A tryptophan in a surface loop is the landmark of this site on a PPOX class F420-dependent oxidoreductase from Nitrososphaerota, and two helices of an 80-residue minibinder meet around it. All structures here are computed, and every verdict on binding is a prediction about the interface, with nothing measured.

Target sequence: MSIKLPEKICKLIDDKNLAHFATLKKDGSPHVAPVWIDRDGDTILINTTSSRLKYKNVQNDKRVSLSIADYKDPYTWASIIGEVVELSSVDAETHIDKMSQKYLGIPKFPWKNPTESRKMIKIIPIIAKHS

Starting binder: GDLVVPLSRRHARRLEEAFRIALAAFREIGDADKARATARITVILRGAQTSGEARISPDQREVFTYAYLGYAIDQDLFDE

Here is the predicted structure of the unmutated complex.
Amino acid sequence: MSIKLPEKICKLIDDKNLAHFATLKKDGSPHVAPVWIDRDGDTILINTTSSRLKYKNVQNDKRVSLSIADYKDPYTWASIIGEVVELSSVDAETHIDKMSQKYLGIPKFPWKNPTESRKMIKIIPIIAKHS
Amino acid sequence: GDLVVPLSRRHARRLEEAFRIALAAFREIGDADKARATARITVILRGAQTSGEARISPDQREVFTYAYLGYAIDQDLFDE
């Protein structure tokens, strides 16, 4: 059951902060890595390619979590338990350019690889807590 | 203090190439401050291929962090 993201968490996502994205490998062991993060309303968006471990993990197991700390203040943070509800190619190329502008200030993502399929992971929040 | 980032020769070489691409992009859009920081970081990454580490000054840290993590995250650099 999806929740509405608290305003403080929306701000952490909207600001230029890194998130740490936890997924489950096939054997059930955890994997965690930093990601660029976005949202559309209360839906959390992660951009990747189909060849990446984080994408393969969520194809198998939809349970995920995220940790976000403010870049300049580590005592301002959020923890989100989420569920992947969509894995999509639609608008994924446009979206990585949006992320490039947000994090780098470059209108087009500079490291595109045309041999890879760009994907968007869409996550609904189940439980969200913040400092 | 400086941020000291240990890097294998392979990772430093790949990061140098990634930062040269980012440098070209910053020059194209006319962001002179970020282009300058990126150019300095590119030289540091070239040296890191020999020394095994990149030493990043505080004024380079933001550009380094987002470009490094943006590239490394997208390429799964640590899982390859």

That tryptophan is target W111, contacted by A18 and I21 from the binder's first helix and by A67 and Y71 from its third. The first helix continues along target I106 and P107. On the third, binder Y66 lies among target K16, L18, Y71 and Y103, while binder D74 forms a salt bridge with target R118. Each trial is compared with the baseline, the best design so far.

Trial 1 mutates Q to H at position 75, and the variant is about as likely to bind, by the model. The glutamine only grazes target R52 and W111, and the histidine only R52, so little seems to depend on either. A new salt bridge between binder D76 and target R52 brings no evident benefit, and the baseline stays.

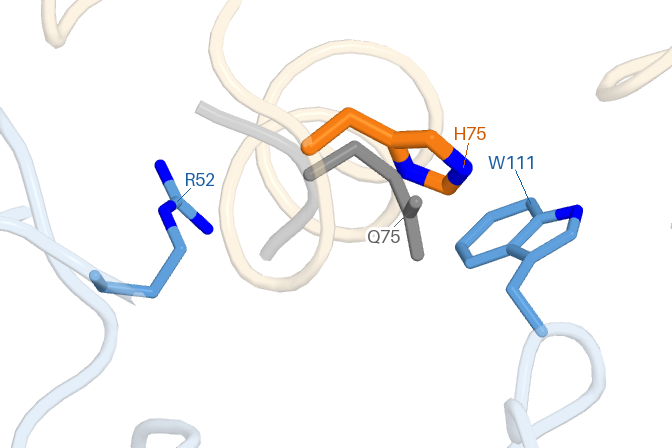
Q to H at position 75, with the old side chain in gray, the new one in orange, and target R52 and W111 in blue. Dashes in these pictures mark polar contacts in a single prediction; the text follows the consensus of the predictions, so the two can differ.

Trial 2, F to L at position 26, is expected to give a far weaker binder. The phenylalanine, in the first helix, rests against target I106. The variant cannot be placed reliably on the target, so there are no new contacts to read, but leucine may lack the reach and flat face of the ring. F26 is retained.

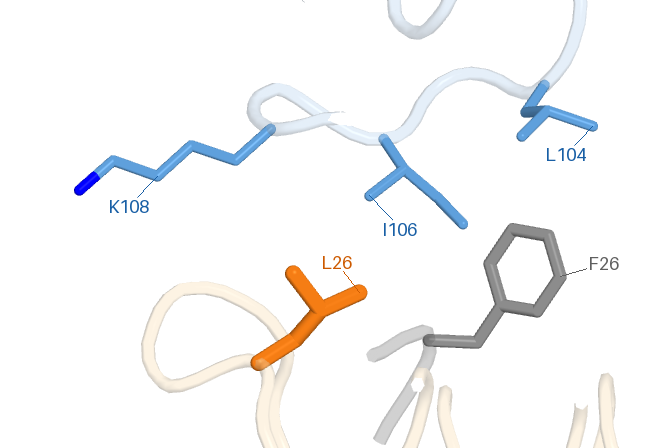
F to L at position 26, overlaid on the baseline's pose, with target L104, I106 and K108.

In trial 3, Y to F at position 71 leaves the expected binding strength about the same. Either ring leans on target W111 from the third helix, which suggests that the hydroxyl adds little there. The mutation is not kept.

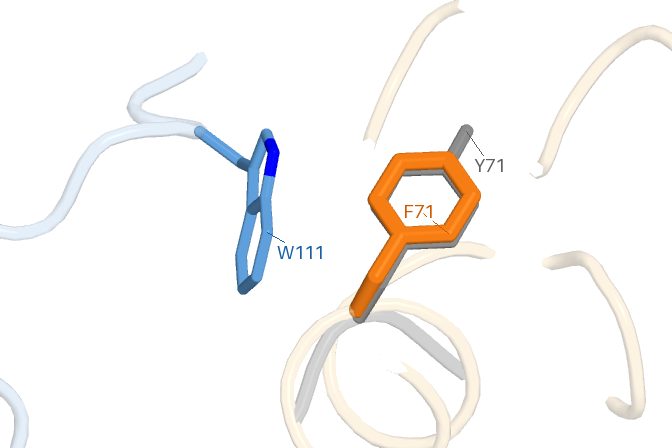
Y to F at binder position 71, beside target W111.

Trial 4 changes A to F at position 67 and is less likely to bind, by the model. The phenylalanine keeps alanine's contact with target W111 and also reaches target L104. Contacts appear elsewhere too, but binder K34 loses its hydrogen bond to the backbone of that leucine. A ring may be too bulky where the helix runs so close to the target, and the alanine stays.

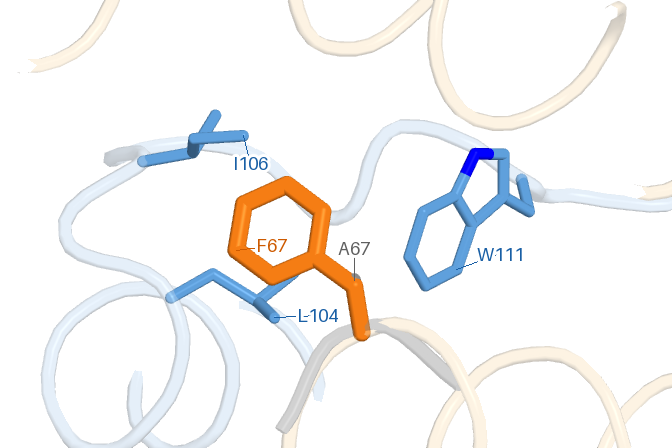
A to F at position 67, with target L104, I106 and W111.

With L to V at position 69, trial 5 is expected to be a stronger binder. Leucine at this third-helix position contacts only target L18, whereas valine meets L18, P34 and V35. Binder Y66 also gains a backbone hydrogen bond to target W36. The shorter, β-branched side chain probably lets the helix settle closer to this nonpolar patch. This variant becomes the baseline.

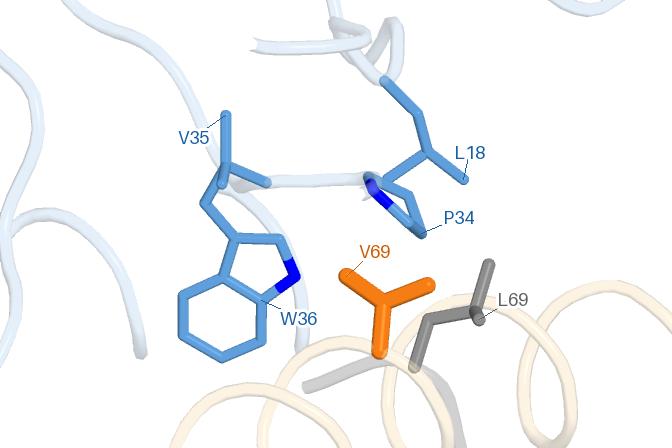
L to V at position 69, with target L18, P34, V35 and W36.

Trial 6 combines K to Y at position 34, G to V at 70, Q to Y at 75 and D to Q at 76, and a weaker binder is expected. Binder K34 and Q75 hydrogen-bond to the target backbone at L104 and W111 respectively, while the tyrosines replacing them only brush the surface. Binder V70 adds packing against target W36, F109 and W111, and Q76 stays on target R52. The lost hydrogen bonds may outweigh the new packing, though no mutation is isolated. None is carried forward.

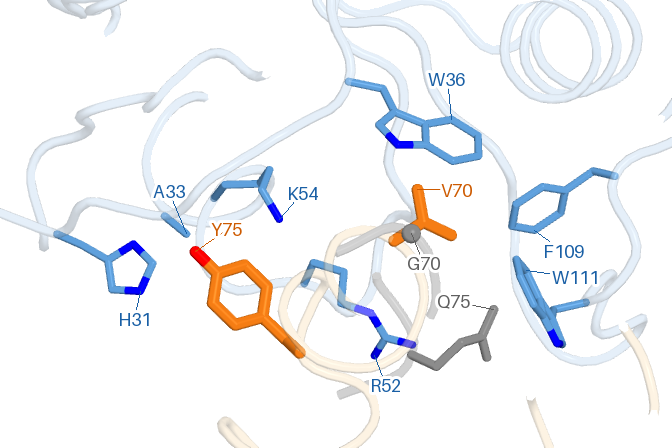
Q to Y at position 75 and G to V at 70, with the old binder overlaid on the new pose, near target W36, R52, F109 and W111.

Trial 7 mutates A to M at position 18, Y to R at 66, V to L at 69 and I to M at 73. By the model, the result is less likely to bind. Binder R66 keeps the hydrogen bond to the backbone of target K16, but brings a like charge near that lysine and gives up tyrosine's contacts with target L18, W36 and Y103. Binder L69 hardly reaches target L18. M18 behaves as alanine did, and M73 spreads over the target's nonpolar patch. Positions 66 and 69 are the likeliest causes, and the baseline holds.

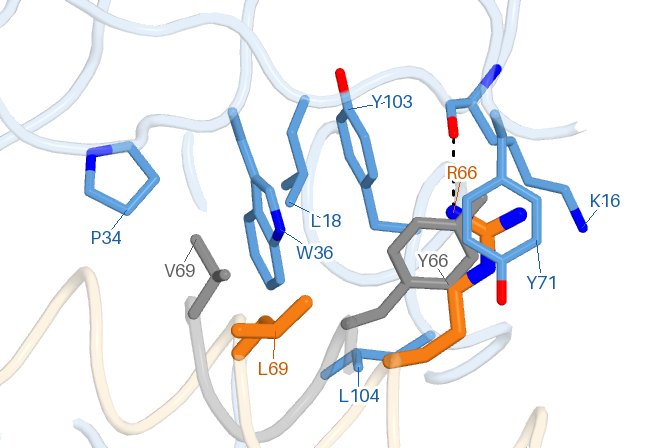
Y to R at position 66 and V to L at 69, with target K16, L18, W36, Y71 and Y103.

In trial 8, R to K at position 61, A to G at 67 and V to K at 69 are expected to make a weaker binder. Position 61 remains at the fringe of the interface. Glycine lacks the methyl group that rested on target W111, and it tends to loosen helices. Binder K69 loses target V35 and puts a charge by a nonpolar surface, while binder Y66 loses its hydrogen bond to target W36. Any of these effects could contribute, and the set is dropped.

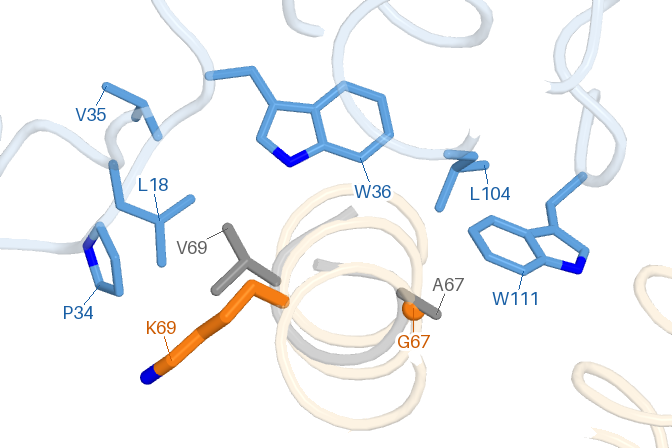
V to K at position 69 and A to G at 67, with target L18, P34, V35 and W111.

Trial 9 changes V to T at position 69, Y to H at 71 and I to R at 73, and is more likely to bind, by the model. Threonine, shaped much like valine, keeps target L18, P34 and V35 and adds W36. The histidine stays against target W111. The arginine leaves target P34 and only skims R52 and E116. Nearby, binder A72 takes over a backbone hydrogen bond to target R52 from binder D74, which also loses its salt bridge. These mixed changes do not clearly explain the gain. All three mutations enter the baseline.

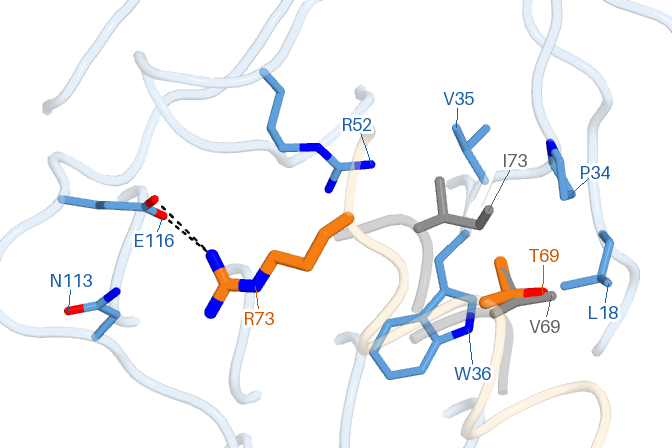
V to T at position 69 and I to R at 73, with target L18, P34, V35, W36, R52 and E116.

Trial 10, F to Y at position 26, is expected to bind about as strongly as the baseline. Both rings lie against target L104 and I106, and tyrosine adds a hydrogen bond to the L104 backbone. That bond may only repay the cost of taking the hydroxyl out of water. The baseline keeps phenylalanine.

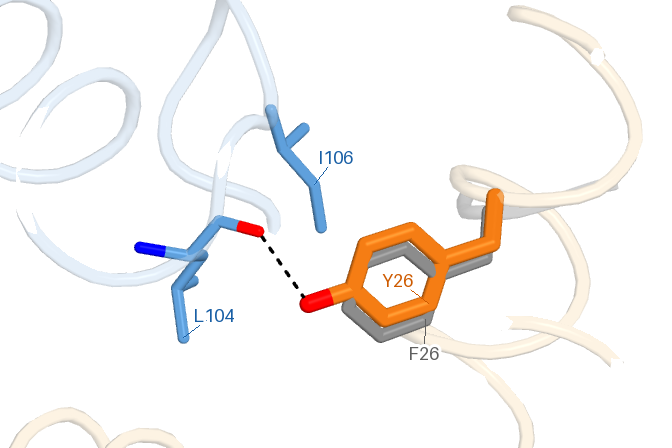
F to Y at position 26, beside target L104 and I106.

Trial 11 brings together F to M at position 26, E to F at 62, H to F at 71 and A to Y at 72, making binding far less likely, by the model. In the baseline, these positions respectively cover target L104 and I106, pair with K16, lean on W111 and hydrogen-bond to R52. The variant has no trustworthy pose, so its contacts cannot explain the drop. Removing the ring at 26 echoes trial 2, though the lost charge at 62 or the bulk at 72 could also matter. The set is discarded.

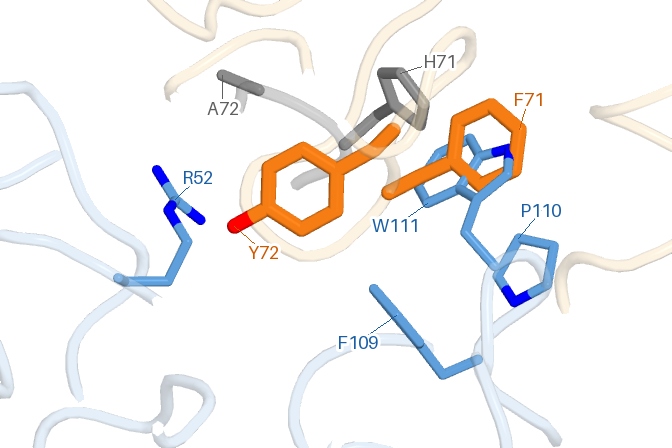
A to Y at position 72 and H to F at 71, overlaid on the baseline's pose, with target R52, F109, P110 and W111.

For trial 12, T to Y at position 69, the expectation is a weaker binder. Tyrosine retains target L18 and P34 but loses V35 and W36, and binder Y66 and F78 come off target L18 and H31 respectively. Although binder D74 regains its salt bridge, the large ring seems to disturb how the helix sits. Threonine remains in the baseline.

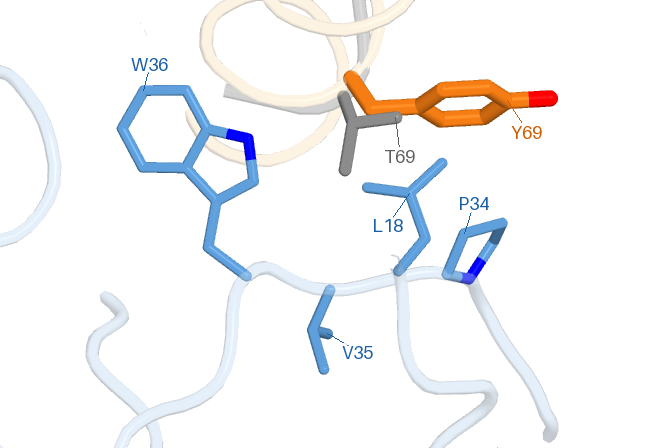
T to Y at position 69, with target L18, P34, V35 and W36.

Trial 13 mutates F to Y at position 26, T to V at 69, H to Y at 71 and R to S at 73, and is expected to be a stronger binder. Binder Y26 again bonds to the backbone of target L104, V69 covers the nonpolar patch, and binder Y71 lies on target W111. S73 makes a backbone hydrogen bond to target K54, and its neighbour D74 recovers its contacts with target R52, F109 and R118. Since Y26 alone made little difference, the gain may come from the third helix, but no single mutation can be credited. All four are carried forward.

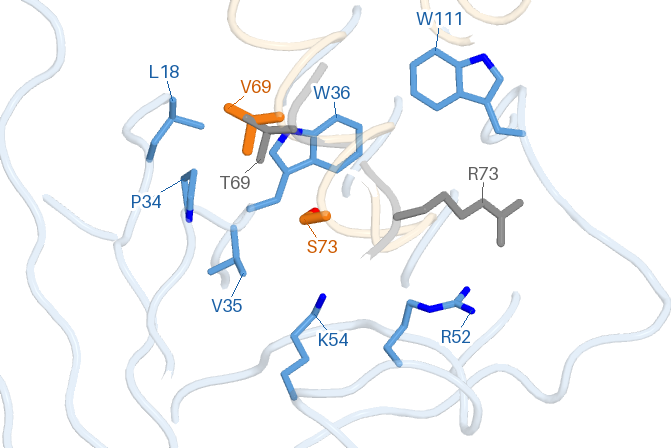
T to V at position 69 and R to S at 73, with target L18, P34, V35, R52 and K54.

In trial 14, E to W at position 62, A to W at 67 and V to Y at 69 leave the design far less likely to bind, by the model. Binder W62 touches target Y71 as the glutamate did. W67 extends beyond target W111 to L104, I106 and P110, while Y69 loses target V35. Binder Y26 no longer packs against target L104, and binder Y66 loses target W36 and Y71. As in trials 4 and 12, big rings appear to displace their neighbours' contacts. The baseline is unchanged.

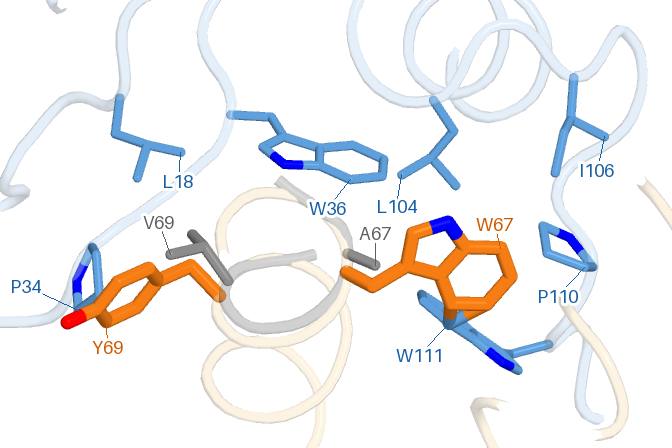
V to Y at position 69 and A to W at 67, with target L18, P34, L104, I106, P110 and W111.

Trial 15 makes A to Y at position 18, R to M at 61, D to W at 74 and D to Y at 76, and a far weaker binder is expected. Positions 18 and 61 keep their previous contacts. Replacing the aspartates removes the salt bridges to target R118 and R52, leaving binder W74 on target F109 and Y76 scarcely engaged. Binder F78 and D79 also lose contacts with target P34 and H31. The loss of acidic partners for the arginines is a plausible cause, though not tested separately. Nothing is kept.

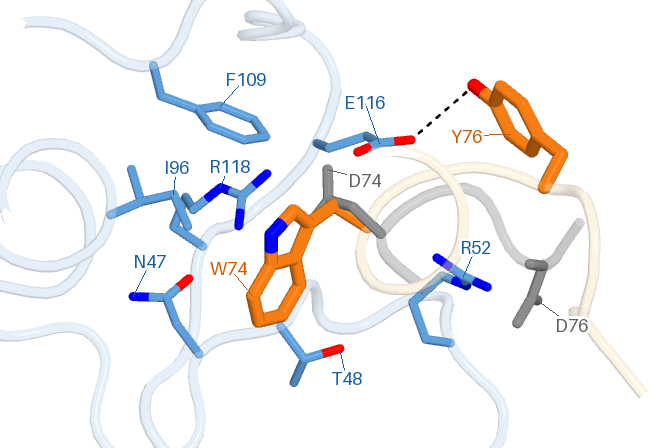
D to W at position 74 and D to Y at 76, with target R52, F109 and R118.

Trial 16 changes A to V at position 18, I to W at 21, R to I at 61 and S to M at 73. By the model, this variant is far less likely to bind. Contacts at 18 and 61 persist. Binder W21 keeps target W111 but loses P110, M73 adds target V35 and W36 while still bonding to K54, and binder D79 loses its hydrogen bond to target H31. These modest shifts do not account for so large a drop. The baseline stands.

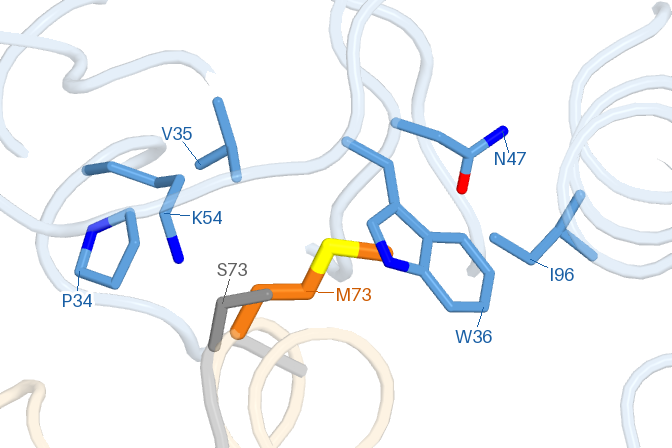
S to M at position 73, with target P34, V35, W36 and K54.

The best design overall comes from trial 13. It differs from the start by F to Y at position 26, L to V at 69 and I to S at 73. Its interface is predicted with confidence, and it is expected to be a far stronger binder than the start.

Final binder: GDLVVPLSRRHARRLEEAFRIALAAYREIGDADKARATARITVILRGAQTSGEARISPDQREVFTYAYVGYASDQDLFDE

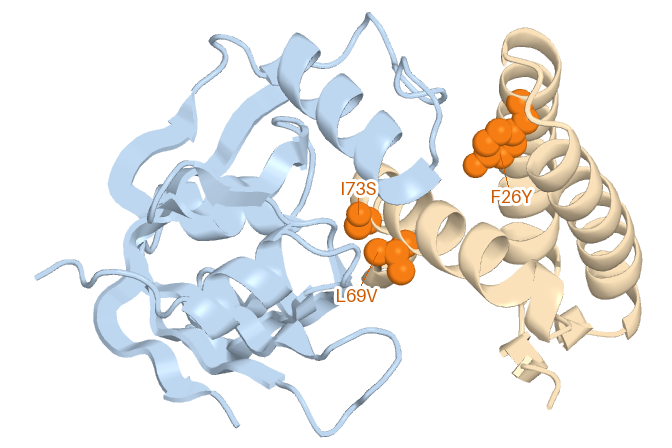
The final complex, with the target in pale blue, the binder in pale orange and the side chains that differ from the start as orange spheres.

The predictions favor a binder that surrounds target W111 with alanines at 18 and 67, isoleucine at 21 and an aromatic ring at 71. They also favor F or Y at 26 against target L104 and I106, and a small β-branched residue, V or T, at 69 against target L18, P34 and V35. Single mutations argue against leucine at 26 and against large rings at 67 or 69.

Evidence from combined mutations is less certain. It points to tyrosine at 66 beside target K16 and L18, aspartates at 74 and 76 facing target R118 and R52, and a polar residue such as serine at 73. It argues against positive charge at 66 or 69, and against adding bulk merely to touch more of the target.